User: The target is a DUF4440 domain-containing protein from Alphaproteobacteria, and the binder is a 71-residue minibinder.

Target sequence: MVKHLLSALILSAGLAACQPEPQPVAEPEIPSEPVAEEATAEAPATAEEIIWAKELAIYEARGEGDISVYLENTADGFSAWPPFTDTPYGRDVLEAIGGGTNGGDQEELTMELVSFTQNGDSAIIYYQTHMTRSADGTPVDYRYEVTHTWANVDGEWQVLGGMARAMPERGEN

Starting binder: MTEEEEEVLEKLFDELEKILGNTKEAREQREKLRIAFRLFMKGVFDEYDPDEIIENAERWAELFIFEMAQM

This is the structural model for those sequences.
Amino acid sequence: MVKHLLSALILSAGLAACQPEPQPVAEPEIPSEPVAEEATAEAPATAEEIIWAKELAIYEARGEGDISVYLENTADGFSAWPPFTDTPYGRDVLEAIGGGTNGGDQEELTMELVSFTQNGDSAIIYYQTHMTRSADGTPVDYRYEVTHTWANVDGEWQVLGGMARAMPERGEN
Amino acid sequence: MTEEEEEVLEKLFDELEKILGNTKEAREQREKLRIAFRLFMKGVFDEYDPDEIIENAERWAELFIFEMAQM
């Protein structure tokens, strides 16, 4: 019936005249929640997993014409050796590459983690890169061996240095 | 390098500069990039004919940028 209840009015309302506000509800004493950290424990990412993910992200961003991901992951004092230069170069050379583009989005690049070692706040990663299609879609066969030394600086892994070399094609020479 | 190779190198460096653009940072660092690009192209001239190289100038510039980014 009632339902109207709106009626219901609720009565509510202003009622009247004499409807005091509900008293503040004292919050019931609830047992302290147990520390949930142990109940939801997940294995933290290893340095290898973190560093490998950063390497992949650096290469992906570079393929999109964005060197800033690499720049953001370099430590102070960064120095690394490109495959063909007579000396290592620093962050200023990466900055000079800047937003250079590879001229397309058809690049096919695979990366294979070969070796990882860690001693405290220092780590060395070794991996191979293999480009099988250039950005304009041309089939290619560019192979490299890369190593980077990473340092943990204030809880963040950053590249301190490295070296890359071009690999000859198998079976030539 | 031969005089023909030097002429090709300058054309390829022009192509590289188009890709890099005219940011102030790029211009300030171009001397290091020119030195590095010369070293890169020396290896390319050892393997390929100059006329083949110039026909693919944009690709060589892009490969140079890729290899520099792997430092």

Structures and outcomes alike are computed, read from how a model rates the interface, and nothing here is measured. The first mutant is L63F + F66L, both in the binder's helix 3. What happens?

Model: Predicted affinity hardly moves, so the starting design remains the baseline. F63 still packs on the target's Y142, as L63 did. At position 66, leucine keeps M131 and gains Y142 but loses the target's Y59, R62, L109 and Y144. The smaller side chain probably reaches fewer neighbors, though the pair can't show what either change does alone.

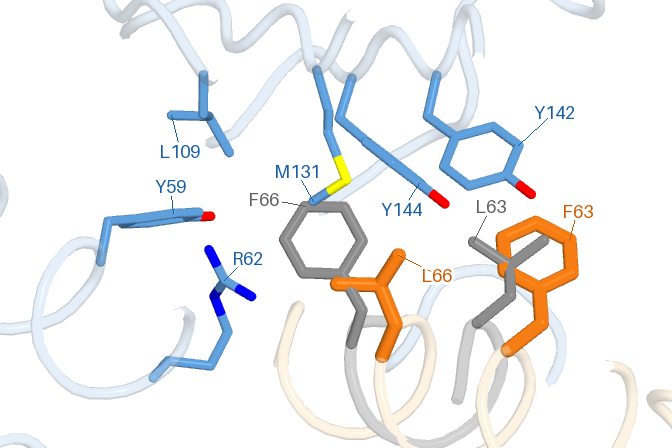
Close-up of L63F + F66L, with the old side chains gray, the new ones orange and the target's Y59, R62, L109, M131, Y142 and Y144 blue. Only one of the repeated predictions is pictured each time, with dashes for its possible hydrogen bonds; some don't hold up in repeat predictions, and the text doesn't count them.

User: Now F66Y alone, on that same baseline. It keeps the ring and adds a hydroxyl. How does it fare?

Model: Predicted affinity rises, and this mutant becomes the baseline. Y66 still packs on the target's Y59, R62, M131 and Y144, giving up only L109. A likely reason is that tyrosine keeps the aromatic surface while its polar hydroxyl suits a pocket that mixes greasy and polar residues. No hydrogen bond from Y66 appears in the model, so that stays an inference.

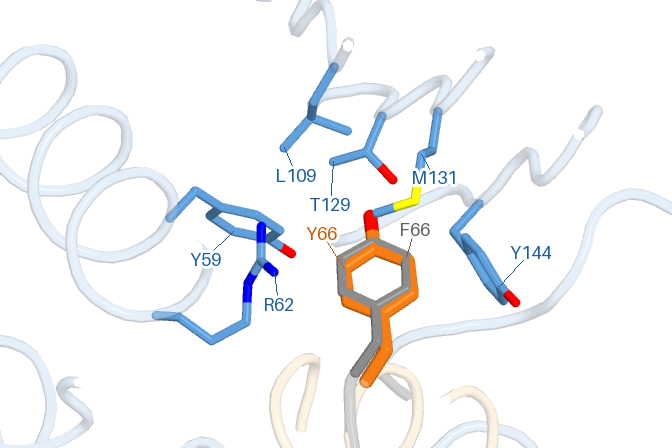
Close-up of F66Y beside the target's Y59, R62, L109, T129, M131 and Y144.

User: With Y66 in place, take I19M in helix 1. I19 packs on the target's T101. Does a longer, more flexible side chain matter there?

Model: The change is predicted to be neutral, and the baseline stays put. M19 makes only loose contact with the target's G100, T101 and N102. The binder's K32 also loses its salt bridge with the target's D92 in this model. One hydrophobic side chain replaces another, which may be why so little changes.

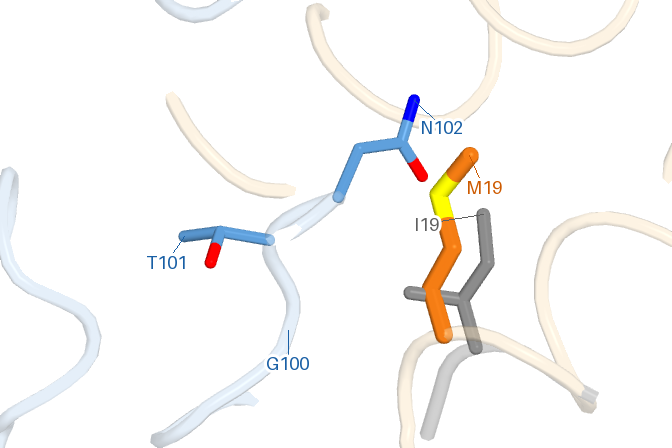
Close-up of I19M beside the target's G100, T101 and N102.

User: Next is L39S + Q70L. L39, in helix 2, packs on the target's T85 and D86. Q70, near the end of helix 3, hydrogen-bonds to the target's Y59 and T129. What do the two changes do together?

Model: Together they leave predicted affinity about where it was, so neither is carried forward. S39 has only slight contact with the target's F84 and D86. L70 loses both hydrogen bonds but still packs on the target's Y59 and Y144, and adds A164. Greasy contact may make up for the lost polar bonds at position 70, but the pair doesn't separate the two effects.

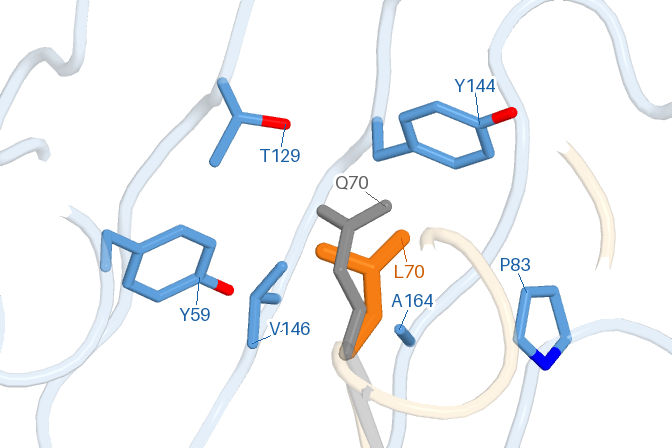
Close-up of Q70L beside the target's Y59, P83, T129, Y144, V146 and A164.

User: What about F64Y + E67D, two conservative-looking changes in helix 3?

Model: Predicted affinity falls sharply, and the baseline is kept. Y64 still packs on the target's F84, as F64 did. D67 keeps its hydrogen bond to the target's Y144 and its packing on F84, but no longer packs on P83. Aspartate's shorter side chain could explain that lost contact, yet the contacts don't account for so large a drop, and the blame can't be divided.

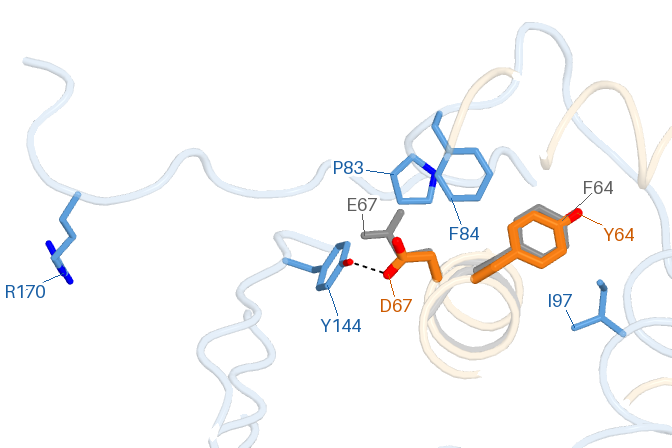
Close-up of F64Y + E67D beside the target's P83, F84, I97, Y144 and R170.

User: Then I65T, also in helix 3, where I65 packs on the target's G100. Does a smaller, more polar residue do the job?

Model: It is predicted to be neutral, and I65 stays. T65 still packs on the target's G100, so the one direct contact survives. The binder's Q29 loses a hydrogen bond to the target's D92, with no visible cost to the prediction.

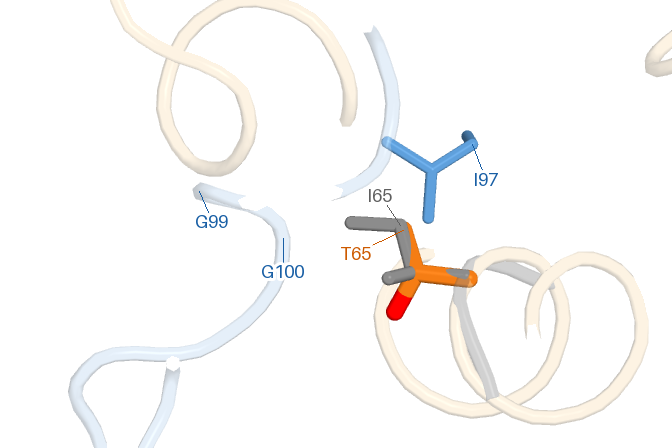
Close-up of I65T beside the target's I97, G99 and G100.

User: The next mutant is E62R + A69S. E62 has only loose contact with the target's T101 and N102, while A69 packs on the target's R62. What does the reversed charge at position 62 do alongside the small polar change at 69?

Model: Predicted affinity rises, and both changes enter the baseline. The binder's new R62 hydrogen-bonds to the backbone of the target's G100 and packs on G103. S69 packs on the target's R62 just as A69 did. The visible gain is at position 62, where a long side chain can reach further, but the pair alone doesn't prove that arginine deserves the credit.

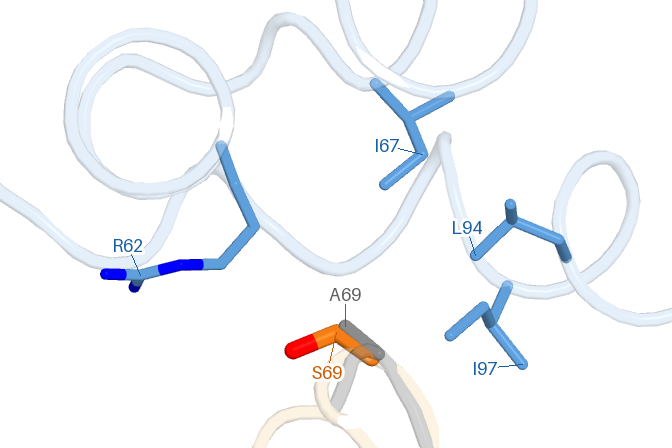
Close-up of A69S beside the target's R62, I67, L94 and I97.

User: R62N in the binder now tests that position by itself. Can a shorter, uncharged polar side chain replace the arginine?

Model: No, the change is predicted to be deleterious, and R62 stays. N62 has only faint contact with the target's N102, losing both the hydrogen bond to G100's backbone and the packing on G103. Asparagine is probably too short to keep those contacts. This supports arginine over asparagine, though it still leaves A69S unjudged.

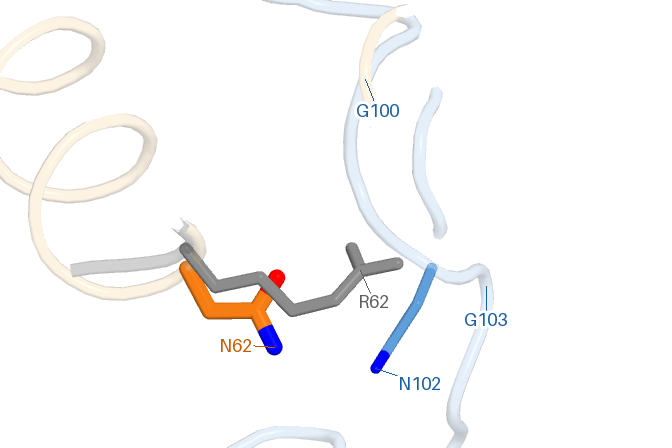
Close-up of R62N beside the target's G100, N102 and G103.

User: How about Q29N + M71Y? Q29 is in helix 2 and packs on the target's D92 and A96. M71 is the binder's last residue, packed among the target's F78, A80, P82, Y89 and L94.

Model: Predicted affinity drops steeply, so the baseline holds. N29 keeps the target's D92 and A96 and adds V93. Y71 moves to different company: it keeps P82 but trades F78, A80, Y89 and L94 for W81, P83, F84, M163 and A164. Its backbone still bonds to the target's H148 but not to Y70. The bulky ring may not fit methionine's pocket, although two changes were made at once.

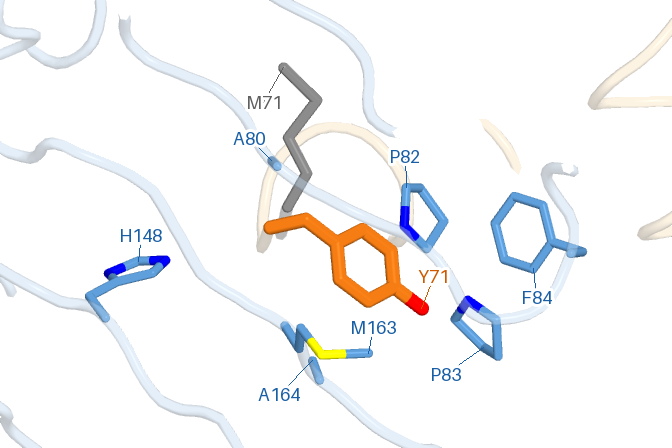
Close-up of M71Y beside the target's A80, P82, P83, F84, H148, M163 and A164.

User: Now I19V + L33E. L33, in helix 2, lies lightly against the target's V93, A96 and I97. Can it become a glutamate while I19 is trimmed to valine?

Model: The pair is predicted to be strongly deleterious, and it is dropped. V19 is left with slight contact to the target's G99 and G100. E33 packs on A96, but it puts a negative charge beside a hydrophobic patch, which is a plausible source of the loss. The valine's share is unknown.

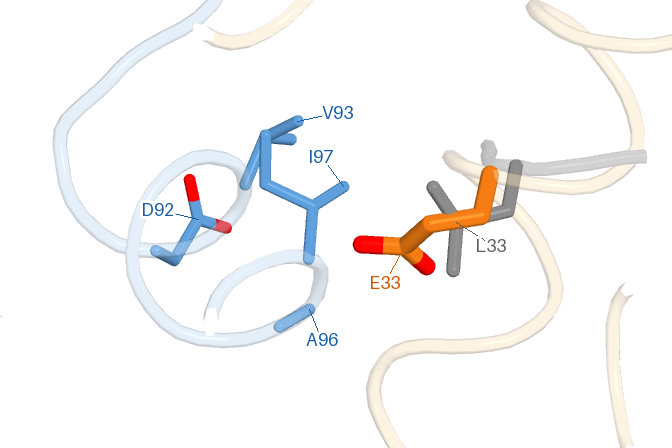
Close-up of L33E beside the target's D92, V93, A96 and I97.

User: R62K + Q70L comes next, both in the binder's helix 3. Does lysine serve where asparagine did not?

Model: Predicted affinity is essentially unchanged, and the baseline keeps R62 and Q70. K62 gives up the contacts with the target's G100 and G103 but forms a salt bridge with D136. L70 again loses the hydrogen bonds to the target's Y59 and T129 while still packing on Y59 and Y144. A long, positively charged side chain may be what position 62 needs, with the caution that Q70L came along.

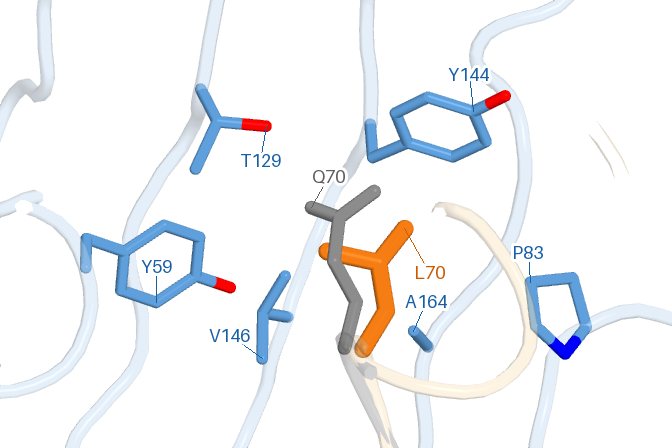
Close-up of Q70L beside the target's Y59, P83, T129, Y144, V146 and A164.

User: Q29N was paired with M71Y before. What does it do alone?

Model: It is predicted to be neutral, and Q29 remains. N29 packs on the target's D92 and A96, exactly as Q29 does; both are uncharged amides differing by a little length. This also sheds light on the earlier pair: since Q29N costs almost nothing alone, M71Y probably accounts for most of that steep drop.

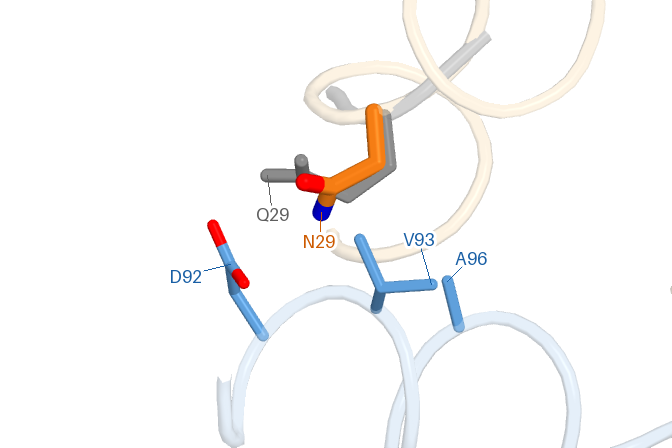
Close-up of Q29N beside the target's D92, V93 and A96.

User: Back to position 66 with Y66D. The target's R62 is close by, so could an acid pair with it?

Model: It does pair, yet predicted affinity falls and Y66 stays. D66 forms a salt bridge with the target's R62 but loses the packing on M131 and Y144, and its charge sits near the target's E107, which should repel it. One salt bridge seems not to repay the lost aromatic surface.

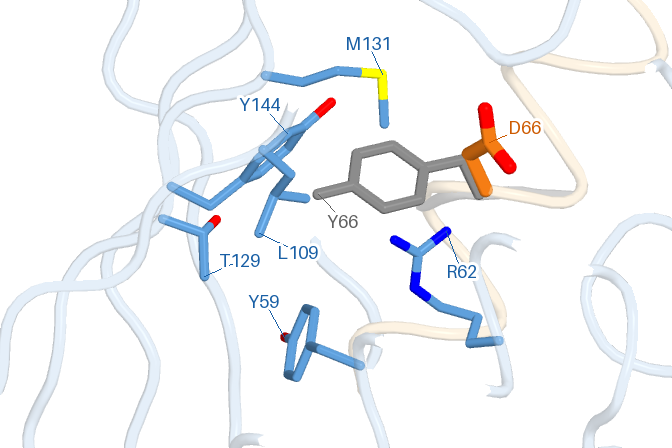
Close-up of Y66D beside the target's Y59, R62, L109, T129, M131 and Y144.

User: E25M + L63E moves a negative charge from helix 2 to helix 3. E25 sits near the target's E95, and L63 packs on Y142. Is that a good trade?

Model: The mutant is predicted to be deleterious, so the baseline is unchanged. M25 removes the like charge near the target's E95 but keeps only slight contact with A96. E63 still packs on Y142 and gains a hydrogen bond to it. Those contacts don't explain the fall; burying a charge at 63 is one possible cost, but the changes aren't separated.

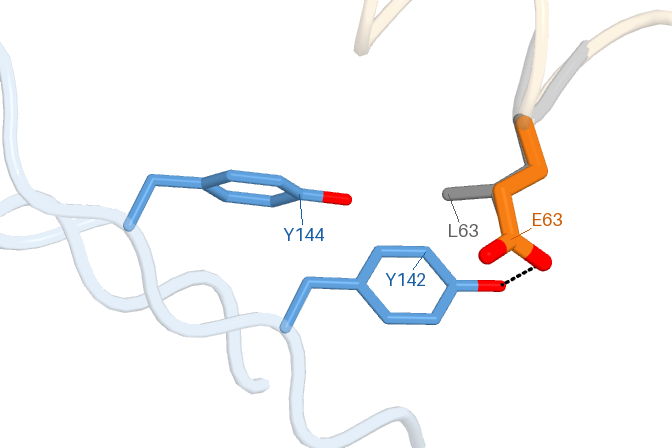
Close-up of L63E beside the target's Y142 and Y144.

User: And L20Q + K32P? L20, in helix 1, packs on the target's I97. K32, in helix 2, packs on Y89 and V93 and has a salt bridge with D92.

Model: Predicted affinity falls heavily, and the baseline survives. The whole binder shifts in the model. Q20 has no lasting contact with the target, and P32 loses the salt bridge, packing on G103 instead. Proline disrupts helices, so K32P is a reasonable suspect, but L20Q also removes a hydrophobic contact.

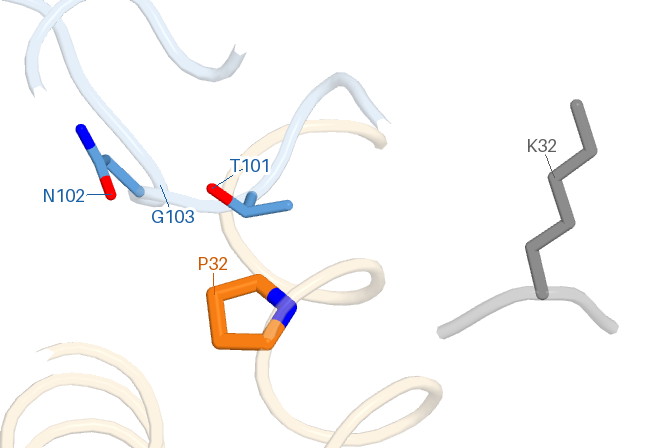
Close-up of K32P beside the target's T101, N102 and G103, with the old binder laid onto the new pose.

User: Then E67Y + M71F, with a ring at each position. What becomes of E67's hydrogen bond to the target's Y144?

Model: It disappears, and the mutant is predicted to be strongly deleterious, leaving the baseline as it was. Y67 packs on the target's F84 and Y142. F71 keeps its backbone hydrogen bonds to Y70 and H148, but its side chain leaves F78, A80, Y89 and L94 for P83, Y144, V146 and A164. Extra bulk may disturb both sites, though their shares can't be told apart.

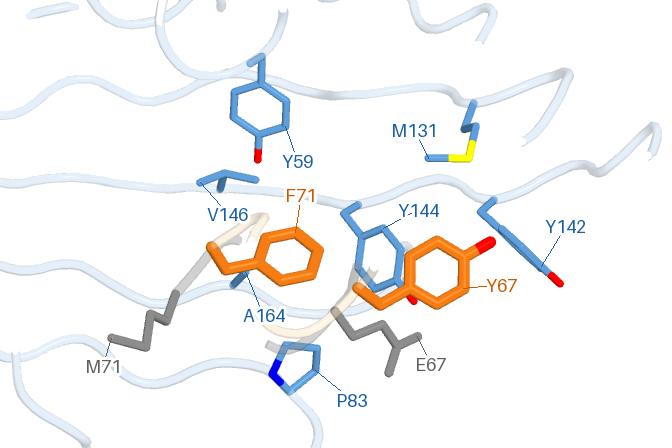
Close-up of E67Y + M71F beside the target's Y59, P83, M131, Y142, Y144, V146 and A164.

User: So which design comes out best?

Model: The baseline carrying F66Y, E62R and A69S has the highest predicted affinity, a large rise over the starting design.

Final binder: MTEEEEEVLEKLFDELEKILGNTKEAREQREKLRIAFRLFMKGVFDEYDPDEIIENAERWARLFIYEMSQM

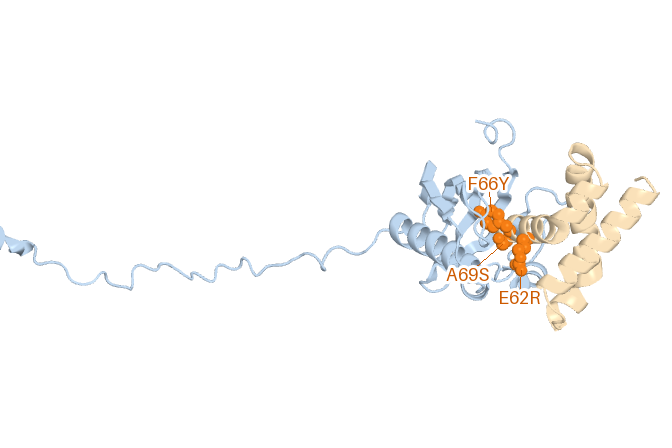
The whole final complex, with the target pale blue, the binder pale orange and the side chains that differ from the start shown as orange spheres.

User: What does this target want from a binder?

Model: The predictions favor a helix 3 that presents different chemistry along its length. Position 66 favors tyrosine, beside the target's R62, M131 and Y144; phenylalanine is predicted to be weaker, and aspartate is worse than tyrosine. Position 62 favors a long, positive side chain near the target's G100 and G103. Arginine beats asparagine there, and lysine holds up in a pair.

Keep E67, which bonds to the target's Y144, and M71, which fills the pocket around F78, A80, P82, Y89 and L94. Both mutants that alter E67 fall sharply, as do both that alter M71. The evidence is firmer for M71Y, because its partner Q29N is neutral alone.

In helices 1 and 2, it looks prudent to keep L20 and L33 hydrophobic against the target's I97 and A96 region, and K32 positive near D92, without a proline there. Those warnings come from paired changes, so they are tentative. Positions 19, 29 and 65 tolerate I19M, Q29N and I65T, and Q70L is neutral in two pairs, so these are gentler places to vary. Avoid giving up well-packed hydrophobic or aromatic contact for a lone charge: Y66D gains a salt bridge and is still predicted to bind less well.